# Side-chain changes in a minibinder against dihydrofolate reductase

A phenylalanine on a helix of the target, flanked by a leucine and two lysines, marks this binding site on dihydrofolate reductase from Pseudomonadota. Nearby loops offer further hydrophobic side chains and exposed backbone. None of these binders has been made or assayed, and all structures and outcomes are computed.

Target sequence: MKPRIALIAAAASNGVIGLDGGMPWHISADLKYFKSVTMGAPVIMGRKTYASIGFALPGRANIVITRDREFSSDDADVVHDVVAGLRKAQAIAEIDGSAEVFVIGGAEIYAQALTGADRIYLTEIDDDFPGDAFFPDVDSTQWREVSREPHAPESQGGPAFSFVVYNRLR

Starting binder sequence: QNFMTTQEFFLYLYYMTIYAEKLKELLKKGEPLDGSAQKELDKIVKEMEEEGFSPELIKAFKEQMRELEKEFEEELQ

Backbone model:
């Protein structure tokens, strides 16, 4: 049984996932959701995302994708393309008994990994936000919504949001 | 207004994890959650202040950790 390849992200209605190295929202429930969904499983990210985080996420394998062959890290596994990253994450997950591996960004890595992904965990934020990074289109001919958990805004004037799960159609 | 840097997002998750492990430790020892848990929370808040978290984010974090405490206490029943 091969571990599933999953993407996890939060995106605005207009597809925005980031602005200026951050996100223009704070949703406490999404932080808890991200932790609960990804806890203990390998995570895969681009070099820019790793740099923005500034540390390896504890308690799990961290895999960093970069074309810079001189880049190294004491606390993360470095690979040089998306296929290598997904393959390494799945191998680690098989040994560890994890059912899934998670691509956590950024935008370029999501777009490249989407072709091979089995599942998308998408927090859909019910408003438009300004941004410079976007989640790839979730094509309904290739992806089926299998779960939707709607939430009211956490604060007055804040956005409603939903935790949505998509499975690849086979 | 409600901006959160990528580093802040993941530091917040890290601090949640640290606090959850402290609560598990206290419950395993049979200790009350109100004394030693509060000391750990105060330490985390001080680190969040040093990292430049806004008062609004720190308030949200404290509120979320109180909810986590309630979840752990309910598991004892």
């Amino acid at each position: 049984m091969k571990p599933r390849i999953a993407l996890i992200a939060a995106a605005a209605s207009n597809g925005v996932i980031g602005l200026d190295g951050g996100m223009p929202w704070h949703i406490s429930a999404d932080l808890k959701y991200f932790k609960s969904v990804t806890m203990g499983a390998p995570v895969i990210m681009g070099r820019k995302t790793y740099a923005s985080i500034g540390f390896a996420l504890p308690g799990r394998a961290n895999i960093v994708i970069t074309r810079d062959r001189e880049f190294s890290s004491d606390d993360a596994d470095v690979v040089h393309d998306v296929v290598a990253g997904l393959r390494k994450a799945q191998a680690i997950a098989e040994i560890d008994g994890s059912a899934e591996v998670f691509v956590i960004g950024g935008a370029e890595i999501y777009a490249q990994a989407l072709t091979g992904a089995d599942r998308i965990y998408l927090t859909e934020i019910d408003d438009d936000f300004p941004g410079d990074a976007f989640f790839p289109d979730v094509d309904s001919t290739q992806w089926r919504e299998v779960s939707r958990e709607p939430h009211a805004p956490e604060s007055q004037g804040g956005p409603a949001f939903s935790f949505v799960v998509y499975n690849r159609l086979r | 207004q409600n901006f959160m840097t990528t580093q802040e997002f993941f530091l917040y998750l890290y601090y949640m994890t640290i606090y959850a492990e402290k609560l598990k430790e206290l419950l395993k020892k049979g200790e009350p959650l109100d004394g030693s848990a509060q000391k750990e929370l105060d330490k985390i808040v001080k680190e969040m202040e040093e990292e430049g978290f806004s008062p609004e984010l720190i308030k949200a974090f404290k509120e979320q950790m109180r909810e986590l405490e309630k979840e752990f206490e309910e598991e004892l029943q």

The 77-residue binder meets the target through its N-terminal loop and its first and third helices. Each step makes two changes to the template, the best binder so far, and they carry forward only if the variant is superior.

## Step 1: Gln7Arg and Glu75Leu

Gln7, in the binder's first helix, hydrogen-bonds to the backbone of target Ile53, while Glu75, in the third helix, has no lasting contact. The variant is far superior by the score and becomes the template.

Arg7 keeps the hydrogen bond and also rests against Ile53, although binder Phe10 loses target Phe55. Leu75 makes no steady contact. Arginine's long side chain may help by combining packing with hydrogen bonding, but leucine could stabilize its helix, so neither change can be credited alone.

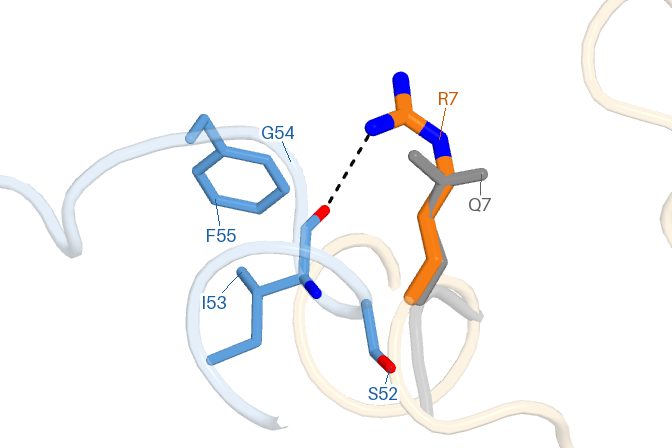
Gln7Arg beside target Ser52, Ile53 and Phe55, with the old side chain gray, the new one orange and the target residues blue. Throughout, dashed lines are the polar contacts of just the one model drawn; only those that persist from model to model count as bonds in the text.

## Step 2: Thr5His and Tyr12Asn

Loop residue Thr5 grazes target Gly21, Gly22 and Met23, and Tyr12, in the first helix, lies against target Leu31. By the score, this pair is far inferior.

His5 remains peripheral and Asn12 still reaches Leu31, but binder Met4 loses that residue. Target Lys35 trades contact with binder Thr17 for Leu13. Replacing an aromatic ring with a small amide may leave Leu31 less well covered.

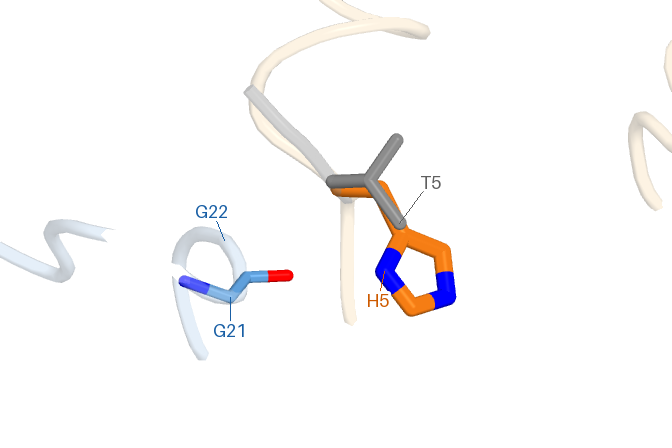
Thr5His near target Gly21 and Gly22.

## Step 3: Phe3Ile and Leu13Met

Phe3, in the binder's loop, covers target Gly22 and Met23, while Leu13, in the first helix, touches target Leu31 and Phe34. The result is inferior by the score.

Ile3 forms a backbone hydrogen bond with Met23 and shifts onto target Pro24, Trp25 and His26, while binder Asn2 loses its backbone bonds to the latter two. Met13 keeps Phe34 but exchanges Leu31 for target Lys35. Either the altered loop pairing or the lost leucine contact could be responsible.

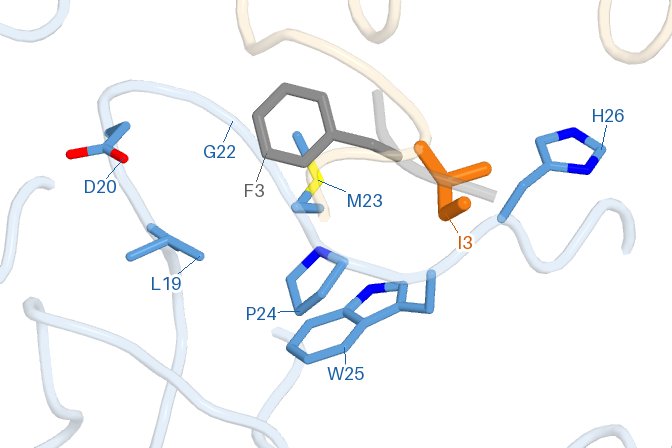
Phe3Ile with target Gly22, Met23, Pro24, Trp25 and His26.

## Step 4: Phe3Leu and Leu11Asp

Binder Phe3 sits on target Gly22 and Met23, and Leu11, in the first helix, meets target Phe55. These changes give a design far inferior by the score.

No reliable binding arrangement emerges, so there are no new contacts to interpret. One plausible cost is placing a charged aspartate, which prefers water, beside the nonpolar ring of Phe55.

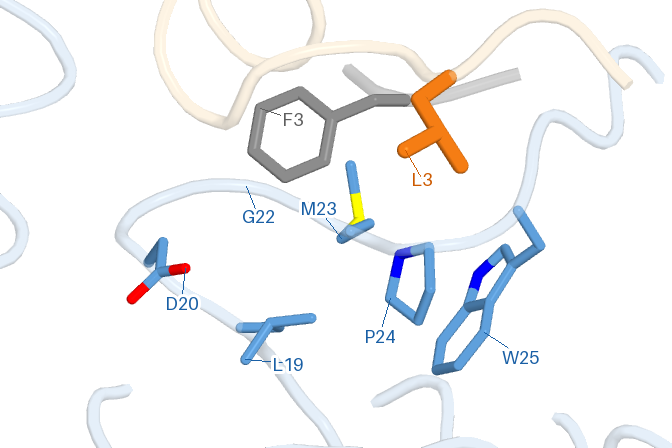
Phe3Leu near target Leu19, Gly22 and Met23.

## Step 5: Met16Tyr and Ala60Val

From the first helix, Met16 spans target Leu31, Lys32 and Lys35. Ala60, in the third, only brushes target His26 and Ser28. The variant proves far inferior by the score.

Val60 gains firmer contact with His26, but Tyr16 loses Leu31 and merely skims the lysines, and binder Phe10 loses target Ile104. A rigid ring probably follows this surface less well than flexible methionine does.

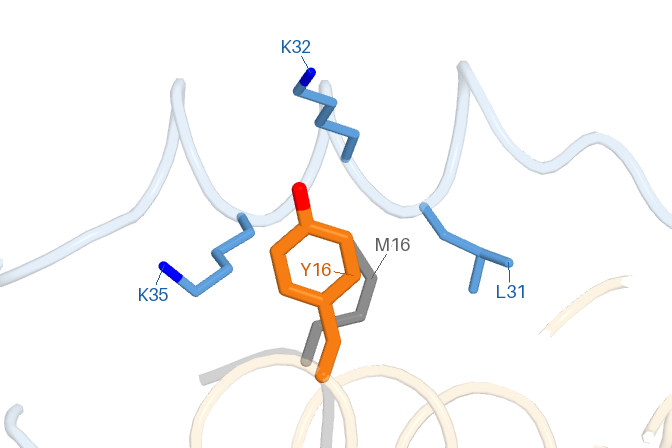
Met16Tyr beside target Leu31, Lys32 and Lys35.

## Step 6: Thr6Val and Phe9Trp

Early in the first helix, Thr6 touches target Ser52 and hydrogen-bonds to target Gly21 through both backbone and side chain. Binder Phe9 nestles among target Met23, Leu31 and Phe34. Together, the changes are inferior by the score.

Val6 has no hydroxyl and loses the side-chain bond. Trp9 keeps all three partners, though binder Met4 loses Leu31. These losses seem to outweigh the contacts that binder Leu13 and Tyr14 gain with target Lys35 and Phe55, respectively.

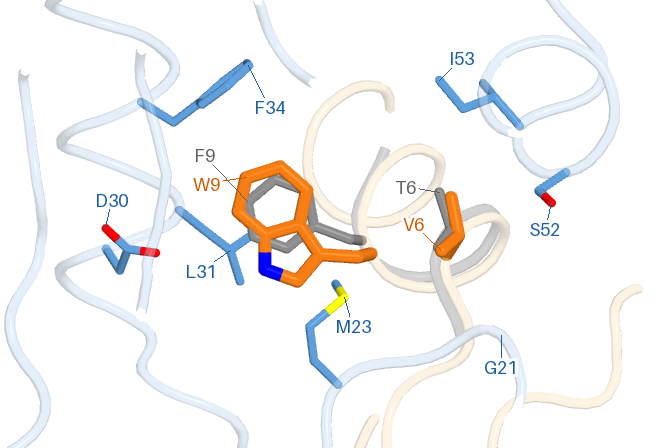
Thr6Val and Phe9Trp with target Gly21, Met23, Leu31, Phe34 and Ser52.

## Step 7: Arg7Ile and Leu57Asn

Binder Arg7 both hydrogen-bonds to and leans on target Ile53, while the binder's Leu57, in the third helix, touches target His26. The outcome is far inferior by the score.

The binder cannot be placed with confidence. Isoleucine has no side-chain donor for the Ile53 backbone, and asparagine offers His26 less nonpolar surface, so both changes may contribute.

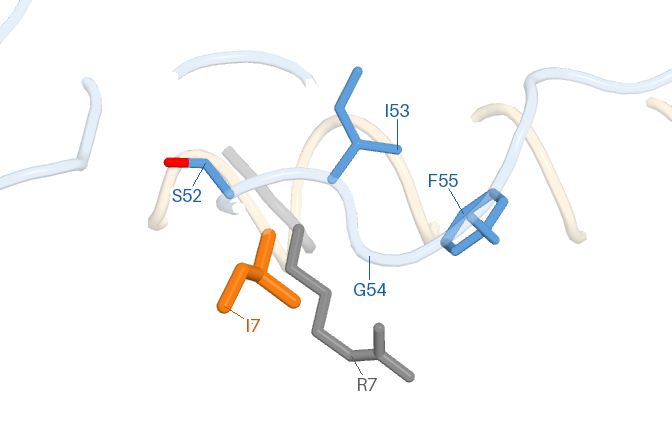
Arg7Ile near target Ser52, Ile53 and Gly54.

## Step 8: Gln64Arg and Glu71Asp

On the third helix, Gln64 touches target Ser28 and hydrogen-bonds to its backbone, and Glu71 forms a salt bridge with target Lys32. By the score, the new design is far inferior.

Its position on the target is uncertain. Arginine may be too long for the Ser28 site and brings positive charge near Lys32, while the shorter aspartate may not reach that lysine.

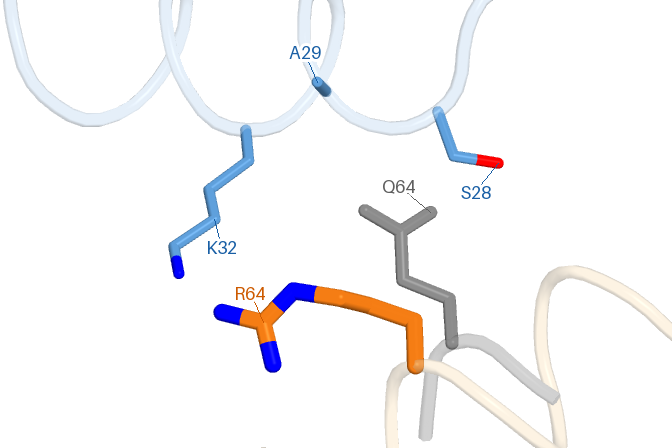
Gln64Arg with target Ser28, Ala29 and Lys32.

## Step 9: Arg7Thr and Leu13Thr

Threonine replaces both Arg7, the partner of target Ile53, and Leu13, which abuts target Leu31 and Phe34. This combination is far inferior by the score.

The prediction yields no dependable complex. Threonine is probably too short to stand in for arginine, and at position 13 it brings a hydroxyl to a hydrophobic patch.

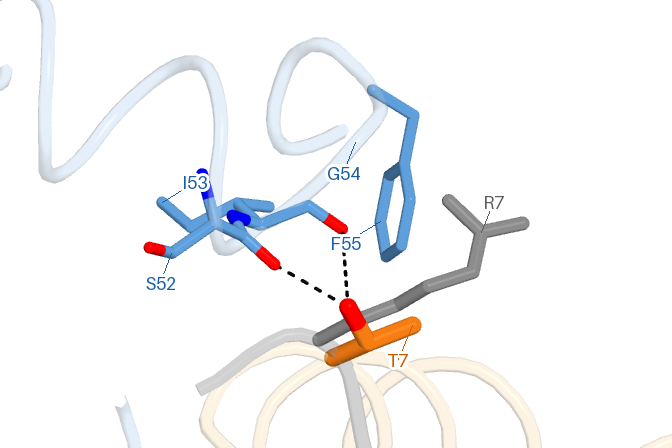
Arg7Thr beside target Ile53, Gly54 and Phe55.

## Step 10: Thr5Tyr and Phe10Met

Binder Thr5 lightly touches the target loop from Gly21 to Met23, whereas Phe10, in the first helix, lies among target Phe34, Ile53, Leu57 and Ile104. The pair comes out far inferior by the score.

The bound geometry is unresolved. Methionine may fill the hydrophobic pocket less well than a flat ring, although crowding from Tyr5 cannot be excluded.

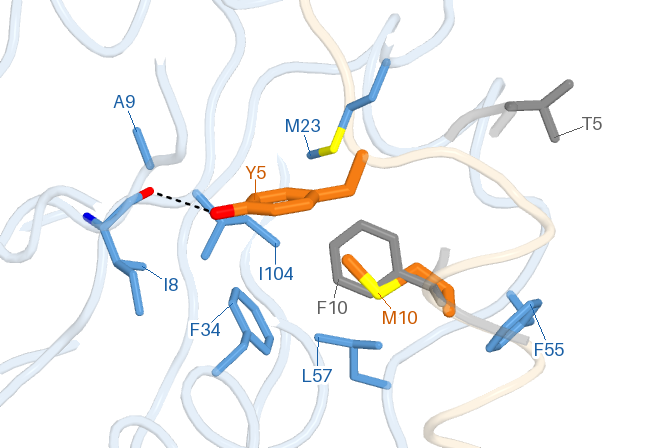
Phe10Met and Thr5Tyr with target Met23, Phe34, Leu57 and Ile104.

## Step 11: Asn2Phe and Phe3Tyr

In the binder's loop, Asn2 pairs its backbone with those of target Trp25 and His26, and Phe3 lies over target Gly22 and Met23. The variant is about level by the score, so the template stays.

Phe2 rests against Trp25 and His26 but loses the backbone bond to His26. Tyr3 keeps the ring contacts and adds hydrogen bonds to the backbone of target Leu19, Asp20 and Gly22, while binder Tyr12 gains one to His26. The lost bond and the cost of removing water from polar groups may offset these gains.

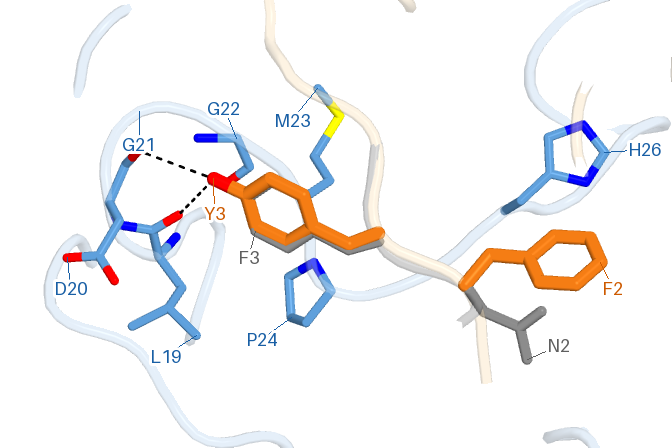
Phe3Tyr and Asn2Phe with target Leu19, Asp20, Gly22 and His26.

## Step 12: Phe3Tyr and Met4Val

Binder Phe3 contacts target Gly22 and Met23. Its neighbour Met4 shares a backbone hydrogen bond with Met23 and reaches target His26 and Leu31. Changing both leaves the design inferior by the score.

Tyr3 again makes its three hydrogen bonds and now also lies against target Leu19, and binder Tyr12 meets His26. Val4 keeps the backbone bond and His26 but loses Leu31. Because Tyr3 also appears in the level variant of step 11, the shorter valine is the likelier cause.

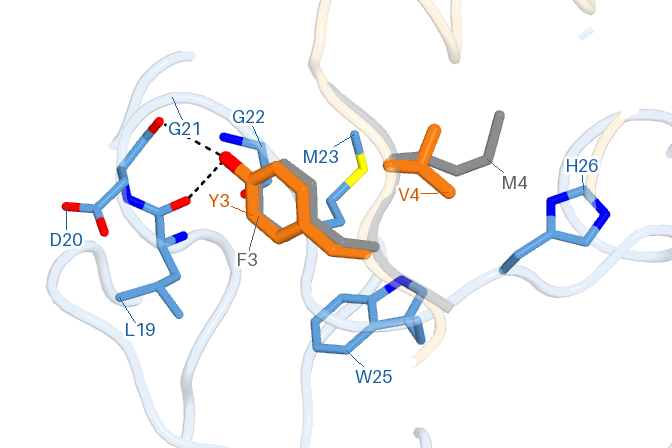
Phe3Tyr and Met4Val near target Leu19, Gly22, Met23 and His26.

## Step 13: Tyr14Trp and Gln64Tyr

Tyr14, in the first helix, lies on target Pro58, and binder Gln64 hydrogen-bonds to the backbone of target Ser28. The resulting binder is far inferior by the score.

Trp14 keeps Pro58, but Tyr64 leaves Ser28 and settles against target Lys32. The missing hydrogen bond is the clearest candidate for the decline.

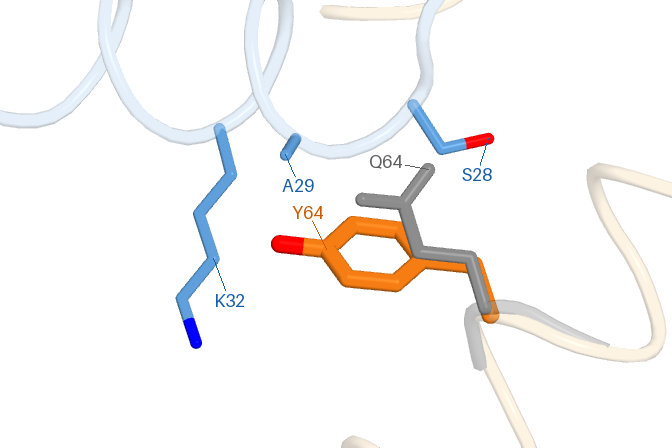
Gln64Tyr beside target Ser28, Ala29 and Lys32.

## Step 14: Arg7Tyr and Leu11Ile

One helical turn apart, binder Arg7 and Leu11 engage target Ile53 and Phe55, respectively. By the score, their replacement is far inferior.

No trustworthy placement is found. Tyrosine may be too rigid to reproduce arginine's hydrogen bond, and isoleucine's branching could alter the fit against Phe55.

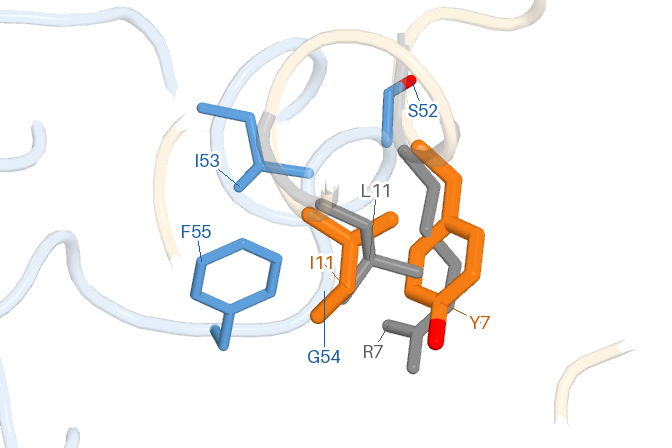
Arg7Tyr and Leu11Ile with target Ile53 and Phe55.

## Step 15: Arg7Tyr and Leu13Met

Binder Arg7 donates a hydrogen bond to target Ile53, and Leu13 sits against target Leu31 and Phe34. This variant is far inferior by the score.

The modelled complex is too uncertain to read. Every replacement of Arg7 so far shares this result, which suggests that the position matters, though each comes with a second change.

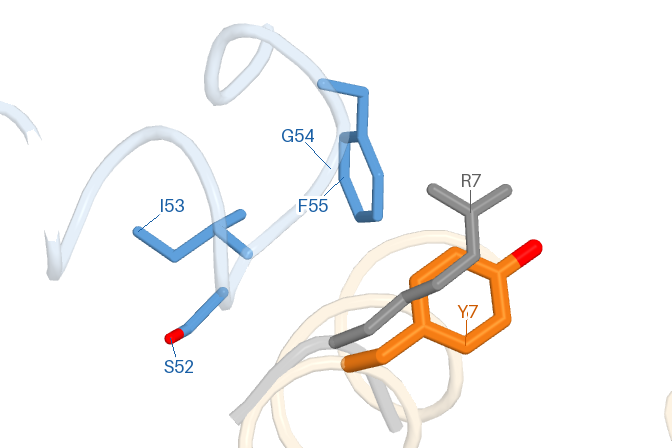
Arg7Tyr near target Ser52, Ile53 and Phe55.

## Step 16: Leu11Val and Leu13Met

Binder Leu11 touches target Phe55, and Leu13 bridges target Leu31 and Phe34. With both replaced, the design is far inferior by the score.

Val11 still reaches Phe55, while Met13 moves from Leu31 to target Lys35, as in step 3. That shift may contribute, but the contacts do not explain so large a drop.

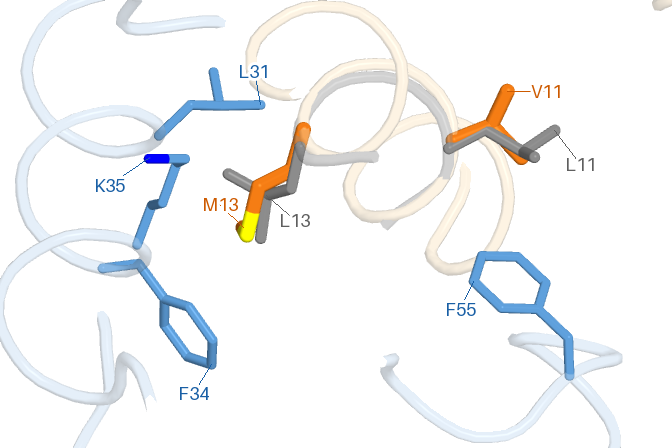
Leu13Met and Leu11Val with target Leu31, Phe34, Lys35 and Phe55.

## Step 17: Phe9Asn and Leu13Arg

Binder Phe9 and Leu13 jointly cover target Leu31 and Phe34, with Phe9 also touching target Met23. The substituted binder is far inferior by the score.

It has no well-defined position on the target. Burying an amide and a charge against this nonpolar surface is probably costly.

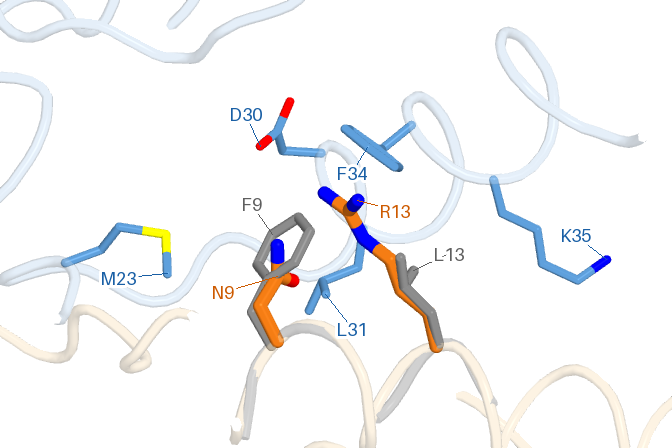
Leu13Arg and Phe9Asn, with the variant laid onto the template's pose, near target Met23, Leu31 and Phe34.

## Step 18: Leu13Val and Ala20Asp

Binder Leu13 rests on target Leu31 and Phe34, while Ala20, further along the first helix, has no persistent contact. The variant is superior by the score and becomes the template.

Val13 keeps both partners and adds target Lys35. Binder Asp20 also lies against Lys35 and forms a salt bridge with it. The gain plausibly comes from adding a charge pair at the rim while preserving the hydrophobic contacts, though neither change is tested alone.

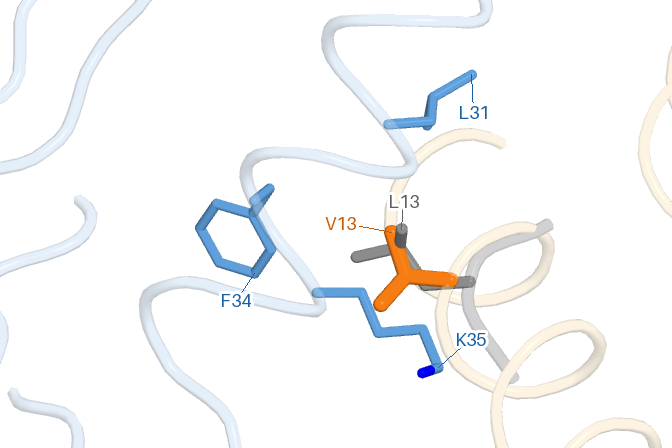
Leu13Val beside target Leu31, Phe34 and Lys35.

## The design with Gln7Arg, Leu13Val, Ala20Asp and Glu75Leu

The best design carries the changes from steps 1 and 18. It is far superior to the starting binder by the score, and its interface is predicted with confidence.

Final binder sequence: QNFMTTREFFLYVYYMTIYDEKLKELLKKGEPLDGSAQKELDKIVKEMEEEGFSPELIKAFKEQMRELEKEFEELLQ

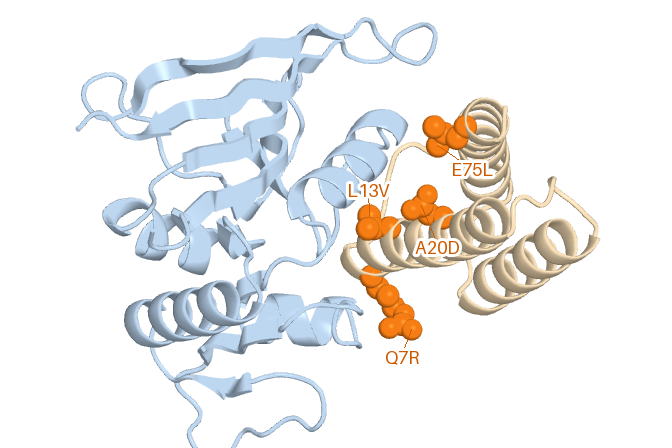
The whole final complex, with the target pale blue, the binder pale orange and the side chains that differ from the start as orange spheres.

## What the target wants from a binder

Because all changes come in pairs, preferences at single positions are inferences. The predictions favor a hydrophobic face on the binder's first helix. Phe9 and Phe10 meet target Phe34, Leu11 meets target Phe55, and Tyr12, valine or leucine at 13 and a flexible Met16 cover target Leu31, helped by Met4 from the binder's loop.

Around this core, they favor hydrogen bonds to the target backbone from binder Asn2, Met4, Thr6, Arg7 and Gln64, and an aromatic ring at position 3. Acidic side chains at binder positions 20 and 71 complement target Lys35 and Lys32.

The predictions disfavor polar or charged residues on the hydrophobic face, changes that give up contact with target Leu31, and the replacements tried for binder Arg7 and Gln64. Extra contacts elsewhere do not reliably improve predicted binding when existing ones are lost.